# Designing an antibody Fv against serine acetyltransferase

The target, a bacterial serine acetyltransferase: MNVYKWYKVSRVLYEWKIPFIPGFITYLIRFIFGCYIPFSARIGKRTTLGYGGLGIVIHRRAIIGDNCIINAGVTIGGTSKKNNVPKLGDKVYVGTGAKILGPVSIGNNVVIGANAVVLKDIPDNCMVVGIPAKIVKTDINIDNYL

The starting Fv: VH: QVQLQESGPGLVAPSQSLSITCTVSGFSLTSYRVNWVRQPPGKGLEWLGMIRDSGYISYNSALKSRLSISKDNSKSQVFLKMNSLHTDDTARYYCARQKISISDYWGQGTTLTVSS VL: DIVLTQSPASLSASVGETVTITCRASGNIDYLVAWYQQKQGKSPQLLVYYNKKLFDGVPSRFSGSGSGTQYSLKINSLQPEDFGSYYCQHVYDLPTTFGGGTKLEIK

Predicted structure:
């Protein structure tokens, strides 16, 4: 039972312009898996929604790249303002309970520590931790964390 | 092949408005951000604001009451408007492509002179 | 706002010399610094970003270093094309700000 597959079905139907069904699948995902993974978000290939997606909330316009890990309790959200869209690159590890908030861009090969609060853009190839998140390592080897 | 080109009025009277267009090629405005930066004659660089690939805008707070930034993705154009011009607004105005936080390619700039 | 103080304001050097330009920030900027070259009458051109990363096409004689609040651009073995003005910029927070510039002149 893979929540990404349920999301992907909803996404494909949305892209085919099928009315109502994508939204219904998003509703079922919330009911069955306890997460909000909307059909309108772009979530790349081979990205993992950890622990069956438990407690994950993803903005309906969020863009998440390929080969990411989004762990349980993560929020990828904006503010109430228009065009406030979070964007994650490829190979991003998002630790349990982390919050990525606002019109921020996360580069490729990034580790976001558990419960970190990301309020600013994060460059490629680094690790960030804390509240607010700060860079603690640069030039990381992302394969050690995936 | 990444290019940015600014165009503007050149000479404007005080209290009037400025409108500068940045036309880009070699990249998509839906994938990259654009900064506006100005440089008064013989002086340093001042960031004016940014429009993100999503369309979200940030302004320099010192100037935000007079600035408006917008874009047209289909025309590959970014627009800067500034009201209530002073002679202190005389500068060369640049647009620059931004990847995440870094301005990697700049236009040639357009000179604005504010004089009566 | 974070203020960047560049020094020296001007610098004279000969071809083949090595020079260092410094940029001091009024607060920690977490390696989020870029360096630009501006030749007379031209637009700024990116040299180094995120402190140490060279932009594509930039010669390896350019290098950045530093941490915390103090950063430097080093130019080894100066070439005739390296003369002009240099600016640092922090991209840590908004507003992003620039240093006052350093003019590098032929001795």
């Amino acid at each position: 039972m893979n929540v990404y597959k349920w999301y992907k079905v909803s996404r494909v139907l949305y892209e085919w312009k099928i009315p109502f069904i994508p939204g219904f699948i998003t509703y079922l995902i919330r009911f069955i898996f306890g997460c909000y993974i909307p059909f309108s978000a772009r979530i790349g290939k081979r990205t993992t929604l950890g622990y069956g997606g438990l407690g994950i909330v993803i903005h309906r316009r969020a863009i998440i790249g390929d080969n990411c890990i989004i762990n349980a309790g993560v929020t990828i959200g904006g503010t109430s303002k228009k065009n406030n869209v979070p964007k994650l690159g490829d190979k991003v590890y998002v630790g349990t309970g982390a919050k990525i908030l606002g019109p921020v861009s996360i580069g490729n090969n990034v580790v976001i520590g558990a419960n970190a609060v990301v309020l600013k853009d994060i460059p490629d190839n680094c690790m960030v931790v804390g509240i607010p998140a700060k860079i603690v390592k640069t030039d990381i080897n992302i394969d050690n964390y995936l | 092949q990444v290019q940015l080109q600014e165009s503007g009025p050149g000479l404007v009277a005080p209290s009037q408005s400025l409108s500068i267009t940045c036309t880009v090629s070699g990249f998509s405005l839906t994938s990259y951000r654009v900064n506006w930066v100005r440089q008064p004659p013989g002086k340093g660089l001042e960031w004016l604001g940014m429009i993100r690939d999503s369309g979200y805008i940030s302004y320099n707070s010192a100037l935000k009451s007079r600035l408006s930034i917008s874009k047209d993705n289909s025309k590959s154009q970014v627009f800067l408007k500034m009201n209530s011009l002073h002679t202190d607004d005389t500068a060369r105005y640049y647009c620059a492509r931004q990847k995440i936080s870094i301005s990697d390619y700049w236009g040639q700039g357009t000179t604005l002179t504010v004089s009566s | 706002d974070i203020v960047l103080t560049q020094s020296p304001a001007s610098l004279s050097a000969s071809v083949g010399e090595t020079v260092t330009i410094t940029c001091r920030a009024s607060g920690n900027i977490d390696y989020l610094v870029a360096w630009y070259q501006q030749k007379q009458g031209k637009s700024p051109q990116l040299l180094v970003y995120y402190n140490k990363k060279l932009f594509d096409g930039v010669p390896s004689r350019f290098s950045g270093s530093g941490s915390g609040t103090q950063y430097s651009l080093k130019i080894n073995s100066l070439q005739p094309e390296d003369f002009g003005s240099y600016y640092c910029q922090h991209v840590y927070d908004l507003p992003t700000t620039f240093g006052g510039g350093t003019k590098l002149e032929i001795k």

The site consists mostly of target loops, around Asn83–Lys87, Pro103–Ser105 and Lys120–Pro123, with strand residues Lys134 and Ile135 and nearby Asp139. It mixes charged side chains with small nonpolar surfaces. Binder residues carry a VH or VL label, and unlabelled residues belong to the target. Numbering is sequential along each chain.

All structures and outcomes here come from a model's assessment of the interface, not from measurement. Each trial mutates the reference, the best design so far, and mutations carry forward only when they produce a new reference.

## Trial 1

What happens with VH Gly55Ser and VH Ser101Arg?

Prediction: The modelled interface deteriorates. The original glycine lightly touches Asn83, and the serine Asp121. The variant cannot be placed reliably, so crowding by the larger side chains is only a possibility.

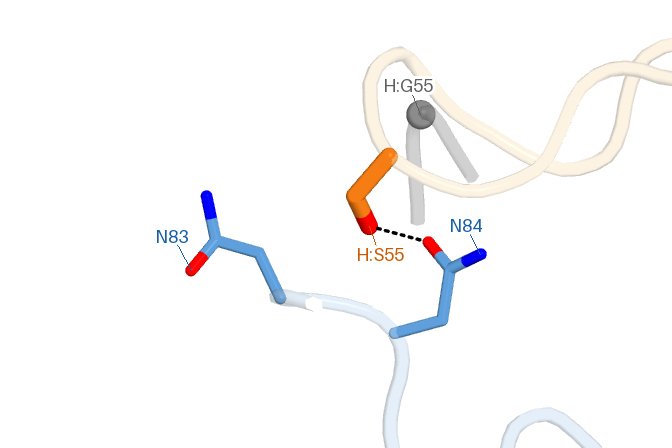
VH Gly55Ser near target Asn83 and Asn84, with the old side chain gray, the new one orange and target residues blue. Here and below, any dashes link polar atoms that lie close in one sampled model; the description keeps to bonds found in a majority of the models.

## Trial 2

How do VH Tyr56Glu and VH Ile100Leu fare?

Prediction: The variant ranks lower. The tyrosine lies against Lys81, Asn83, Asn84 and Pro103, and the isoleucine against Ser105. Glutamate may replace a broad ring poorly, but the new arrangement is uncertain.

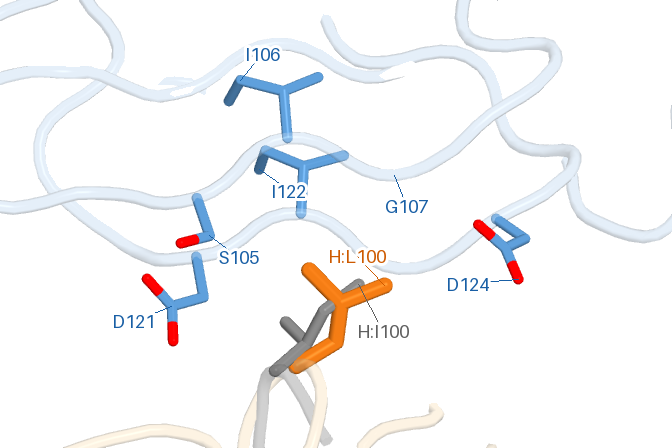
VH Ile100Leu near target Ser105, Asp121 and Ile122.

## Trial 3

What about VH Arg52Tyr with VH Ser54Trp?

Prediction: The interface improves in the model, giving a new reference. Tyrosine gives up arginine's hydrogen bond to the Pro103 backbone. Tryptophan keeps serine's bond to the Asn83 backbone and trades Val85 for packing against Asn83, Lys87 and Pro103. Its large ring plausibly outweighs the lost bond, although neither mutation is tested alone.

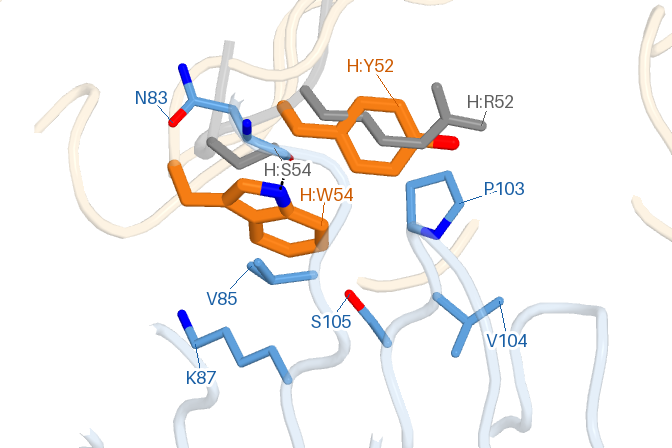
VH Ser54Trp and VH Arg52Tyr near target Asn83, Lys87 and Pro103.

## Trial 4

What follows from VH Tyr56Phe plus VL Asp30Glu, Val91Thr and Tyr92Arg?

Prediction: Together they are predicted to boost binding, and the variant becomes the reference. VH Phe56 keeps the ring's contacts without the hydroxyl. Where aspartate only grazes the target, the longer VL Glu30 rests against Lys134 and hydrogen-bonds to the Ile135 backbone. VL Arg92 retains packing with Lys120, despite their like charges, and adds a bond to the Asp121 backbone. These backbone bonds may explain the gain; VL Thr91 makes no lasting contact.

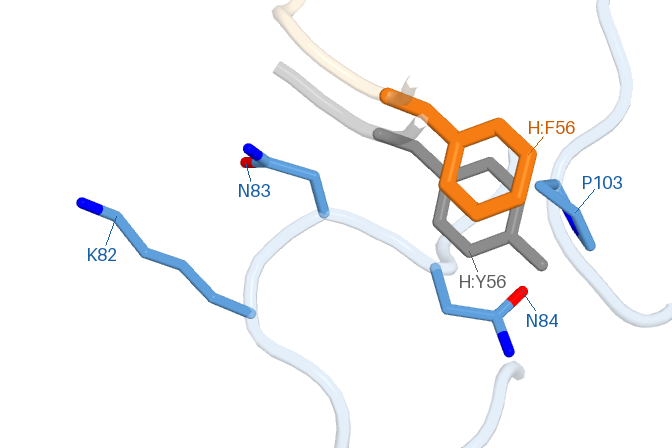
VH Tyr56Phe near target Asn83, Asn84 and Pro103.

## Trial 5

Where do VH Tyr52Arg and VH Asp53Tyr lead?

Prediction: The design ranks far lower. Contact at VH position 52 stays marginal, while VH Tyr53 replaces a salt bridge to Lys87 with packing alone. Losing that charge pair is the likelier cause.

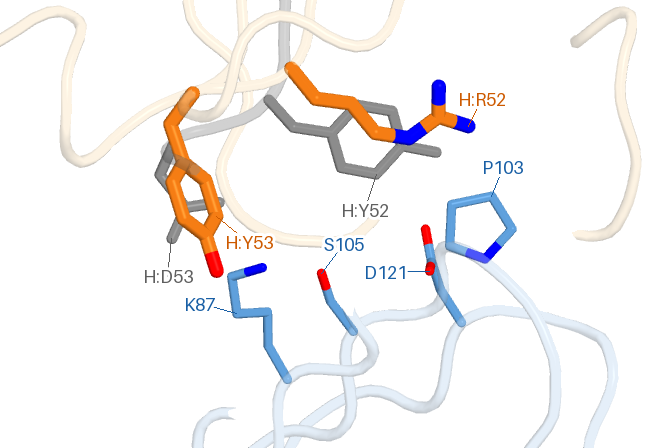
VH Asp53Tyr and VH Tyr52Arg near target Lys87 and Pro103.

## Trial 6

What do VH Lys99Pro, VH Ser101Thr and VL Val33Ile do?

Prediction: The modelled interface deteriorates sharply. Proline removes a salt bridge to Asp124 and may reshape CDR-H3, since VH Ile100 also leaves Ser105. The threonine only brushes Pro123, and VL position 33 stays out of steady contact.

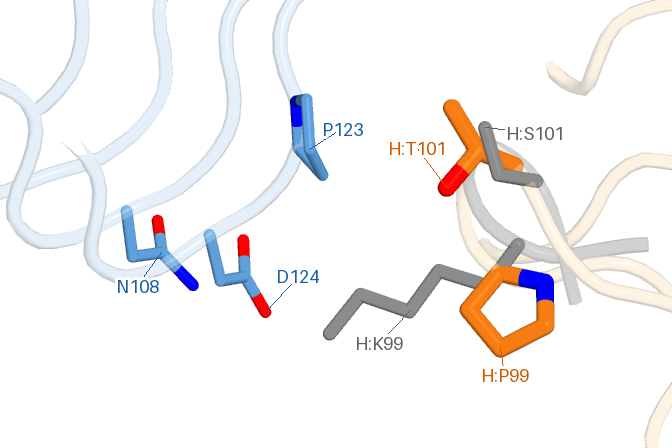
VH Lys99Pro and VH Ser101Thr near target Pro123 and Asp124.

## Trial 7

And if VH Lys99Pro and VH Ser101Thr come with VH Ser103Thr?

Prediction: The effect is negative in the model. VH Thr101 now packs against Pro123, and VH Thr103 finds no partner. The Asp124 bridge disappears again, as does VH Trp54's packing with Asn83, suggesting a cause shared with trial 6.

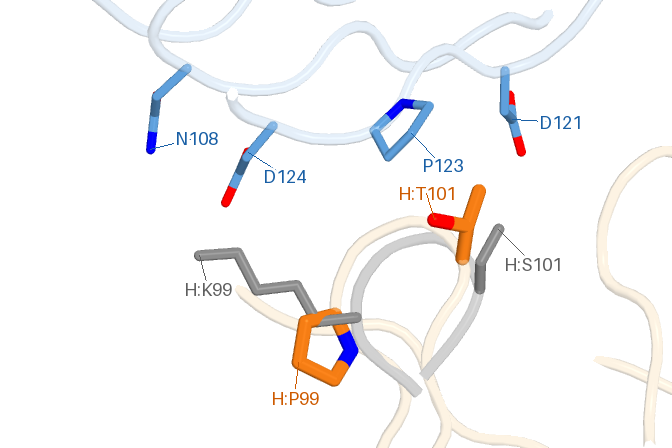
VH Ser101Thr and VH Lys99Pro near target Asp121, Pro123 and Asp124.

## Trial 8

How does the design respond to VH Ser58Ala, VH Ser101Thr and VL Tyr31Gly?

Prediction: Its rank is essentially unchanged. None of the replaced residues holds the target steadily, and the threonine merely grazes Asp121. Pro123 exchanges VH Ile100 for VL Leu32, perhaps an even trade.

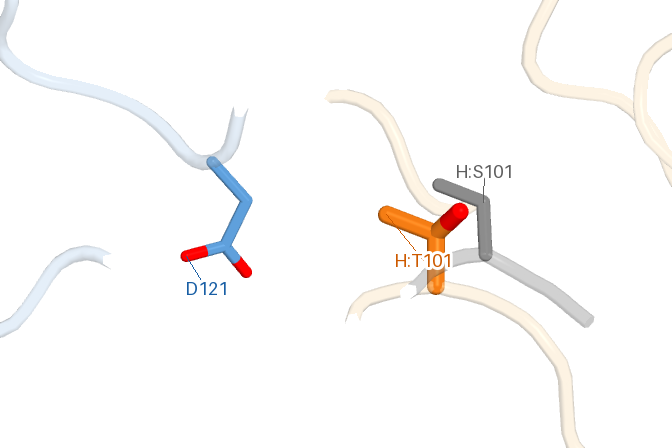
VH Ser101Thr near target Asp121.

## Trial 9

What comes of VH Thr30Trp, VH Trp54Thr and VL Arg92Asp?

Prediction: They are expected to diminish binding. VH Thr54 keeps the Asn83 backbone bond but swaps the ring's broad packing for Val85, and VH Trp30 finds no steady partner. VL Asp92 forms a salt bridge with Lys120 while losing the Asp121 backbone bond. Matching that charge apparently cannot repay the losses.

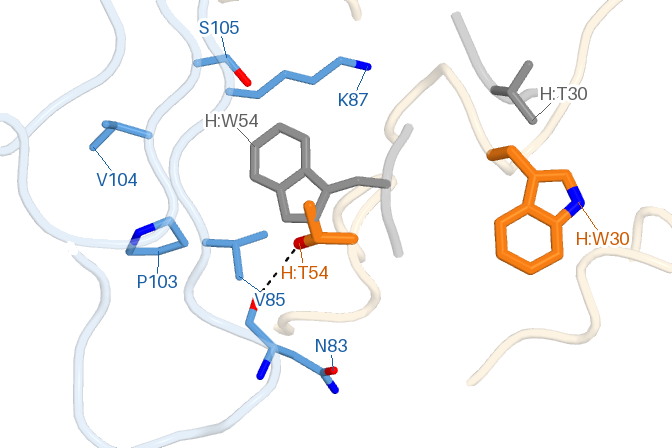
VH Trp54Thr and VH Thr30Trp near target Asn83, Val85 and Lys87.

## Trial 10

What of VH Phe56Leu, Lys99Arg and Ile100Lys, together with VL Arg92Ser?

Prediction: By the model, this variant is far less likely to bind. It has no dependable placement. All the replaced residues engage the target, so possible causes include removing the ring beside Pro103 and putting a charge where isoleucine meets Ser105 and Pro123.

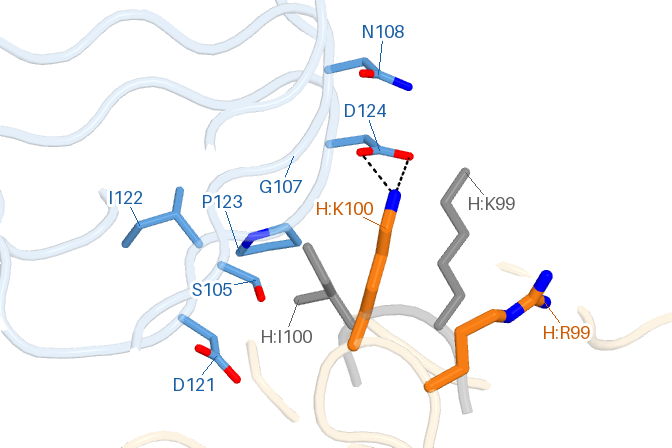
VH Ile100Lys and VH Lys99Arg near target Ser105, Pro123 and Asp124.

## Trial 11

How do VH Tyr52Gln, VL Leu32Met and VL Arg92Glu compare with the reference?

Prediction: They rank much lower. In the reference, the leucine meets Ile135, the arginine engages Lys120 and Asp121, and the tyrosine makes glancing contacts. An acid at VL position 92 again accompanies a decline, but the structure is too uncertain to assign blame.

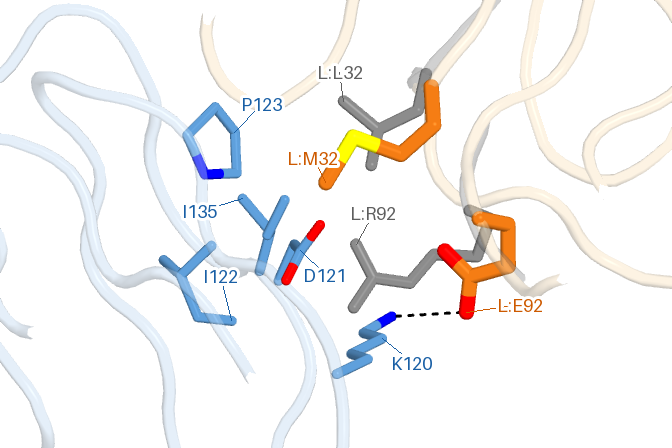
VL Arg92Glu and VL Leu32Met near target Lys120, Asp121 and Ile135.

## Trial 12

What results from VH Arg33Ser, Tyr52Pro and Lys99Ser, plus VL Tyr50Gln?

Prediction: The computed effect is strongly negative. No trustworthy complex emerges, but serines cannot reproduce the salt bridges to Asp121 and Asp124, and the VL ring against Pro123 is gone. Any of these, or the new proline, could contribute.

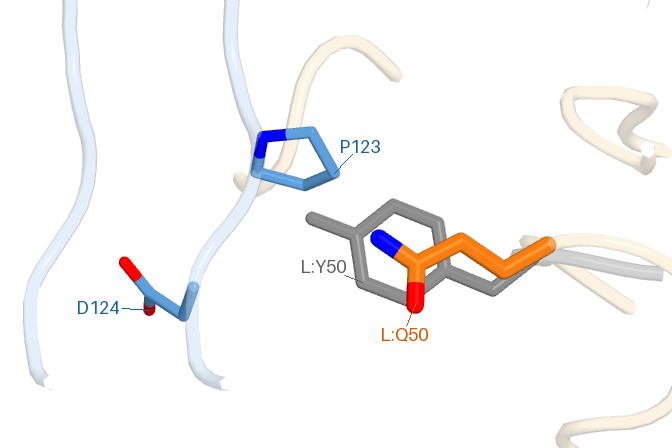
VL Tyr50Gln near target Pro123 and Asp124, with the variant superimposed on the reference's pose.

## Trial 13

What happens when VH Gly55Gln joins VL Glu30Asp and VL Leu32Phe?

Prediction: Modelled binding diminishes greatly. The variant's position is unresolved. The shorter aspartate may fall short of Lys134 and Ile135, while phenylalanine may crowd Ile135 and glutamine may disturb the loop beside Asn83.

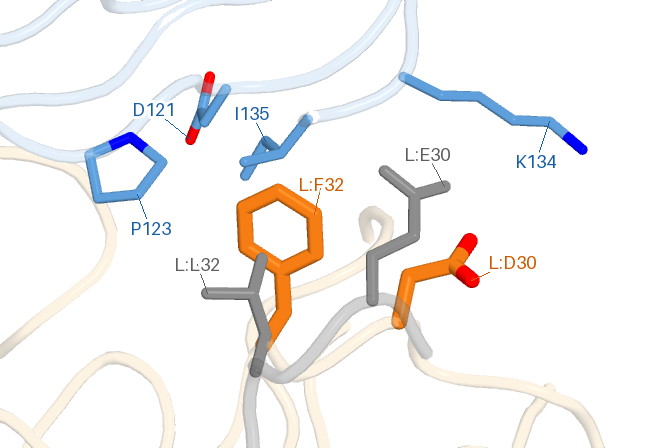
VL Leu32Phe and VL Glu30Asp near target Pro123, Lys134 and Ile135.

## Trial 14

Where do VH Asp53Ser, VL Leu32Met and VL Tyr50Leu leave the design?

Prediction: It ranks lower. Methionine keeps Ile135 and adds Pro123, which VL Leu50 also still meets. Serine reduces the Lys87 salt bridge to a hydrogen bond. Alongside trial 5, this suggests that the charge matters.

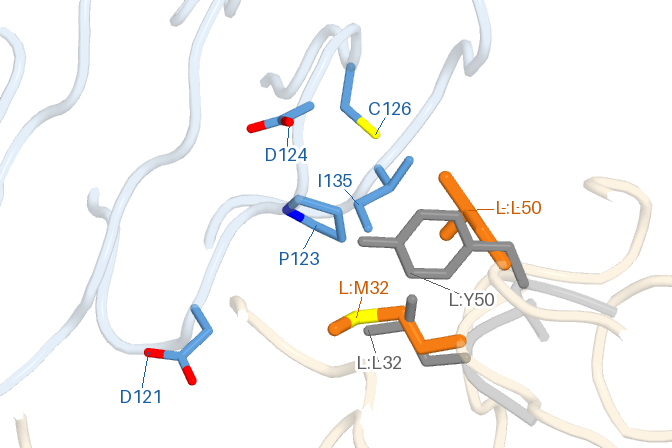
VL Leu32Met and VL Tyr50Leu near target Pro123 and Ile135.

## Trial 15

What is the effect of VH Ser101Thr, VH Ser103Thr and VL Val33Ile?

Prediction: The modelled interface improves, and this becomes the reference. VH Thr101 brushes Asp121 and Pro123, while the other mutated positions still lack steady contacts. VH Ile100 shifts from Pro123 to Asp121. The contacts do not clearly explain the gain.

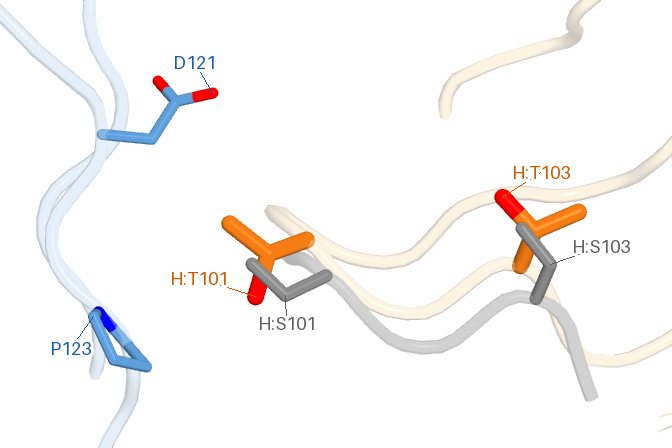
VH Ser101Thr and VH Ser103Thr near target Asp121 and Pro123.

## Trial 16

How do VH Ser58Ala and VL Tyr31Gly fare here?

Prediction: The effect is about neutral, and the reference stays. Neither position engages the target steadily before or after, consistent with trial 8.

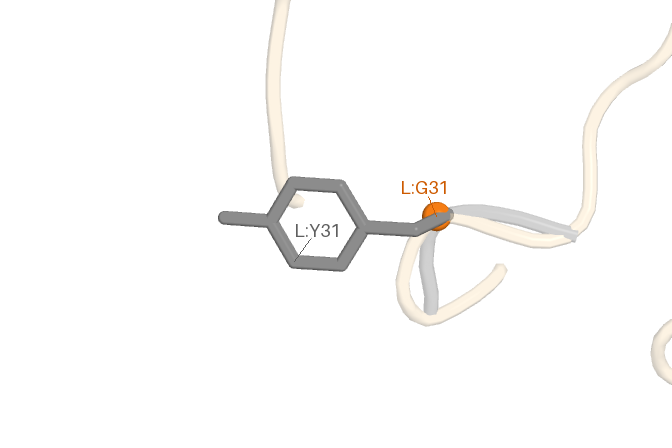
VL Tyr31Gly, with no target residue near enough to show.

## Trial 17

What do VH Lys99Pro, VH Ile102Lys and VL Tyr31Gly bring?

Prediction: The variant ranks higher and becomes the reference. None of these positions holds the target before or after. VH Lys99 already lacks its Asp124 bridge, which may explain why proline is tolerated here, unlike in trials 6 and 7. The gain looks indirect: VH Tyr52 hydrogen-bonds to Asp121, VH Trp54 meets Ser105 and VH Ile100 regains Pro123, although VH Arg33 loses its bond to Ser105.

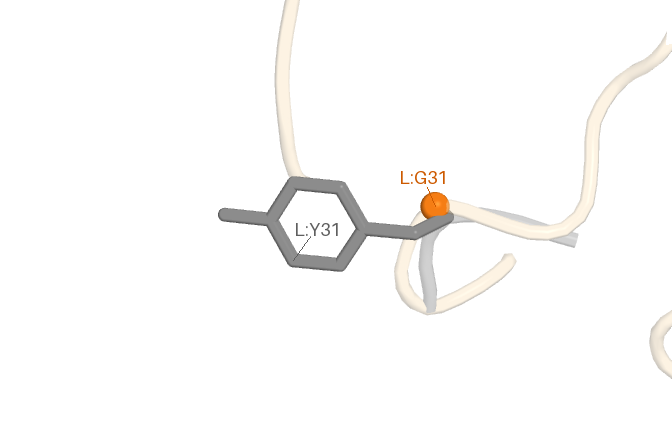
VL Tyr31Gly, with no target residue within drawing range.

## What this target wants from a binder

The best design comes from trial 17 and ranks far above the start. It combines the mutations of trials 3, 4, 15 and 17.

Its sequence: VH: QVQLQESGPGLVAPSQSLSITCTVSGFSLTSYRVNWVRQPPGKGLEWLGMIYDWGFISYNSALKSRLSISKDNSKSQVFLKMNSLHTDDTARYYCARQPITKTDYWGQGTTLTVSS VL: DIVLTQSPASLSASVGETVTITCRASGNIEGLIAWYQQKQGKSPQLLVYYNKKLFDGVPSRFSGSGSGTQYSLKINSLQPEDFGSYYCQHTRDLPTTFGGGTKLEIK

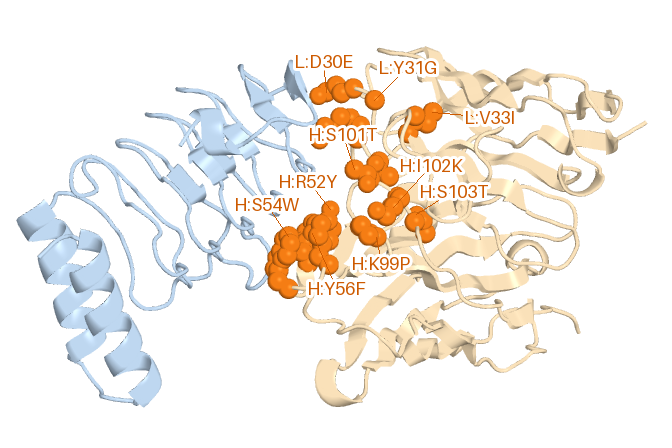
The final complex, with the target pale blue, the binder pale orange and side chains that differ from the start as orange spheres.

The predictions favor broad aromatic side chains, VH Trp54 and VH Phe56, over the Asn83 and Pro103 loops. Around Pro123 they favor packing by VH Ile100, VH Thr101 and VL Tyr50.

They also favor opposite charges: VH Asp53 for Lys87, VH Arg33 for Asp121, and the never-mutated VL Lys53 and VL Asp93 for Asp139 and Lys120, respectively. Long polar side chains reach the target's backbone, VL Glu30 at Ile135 and VL Arg92 at Asp121, while VH Tyr52 adds its own hydrogen bond to Asp121.

The predictions disfavor combinations that remove those rings, neutralize VH Asp53 or VH Arg33, enlarge VH Gly55, or make VL position 92 acidic. Proline at VH position 99 is best avoided where it would displace a salt bridge. Because every trial combines mutations, these preferences for individual residues remain inferences.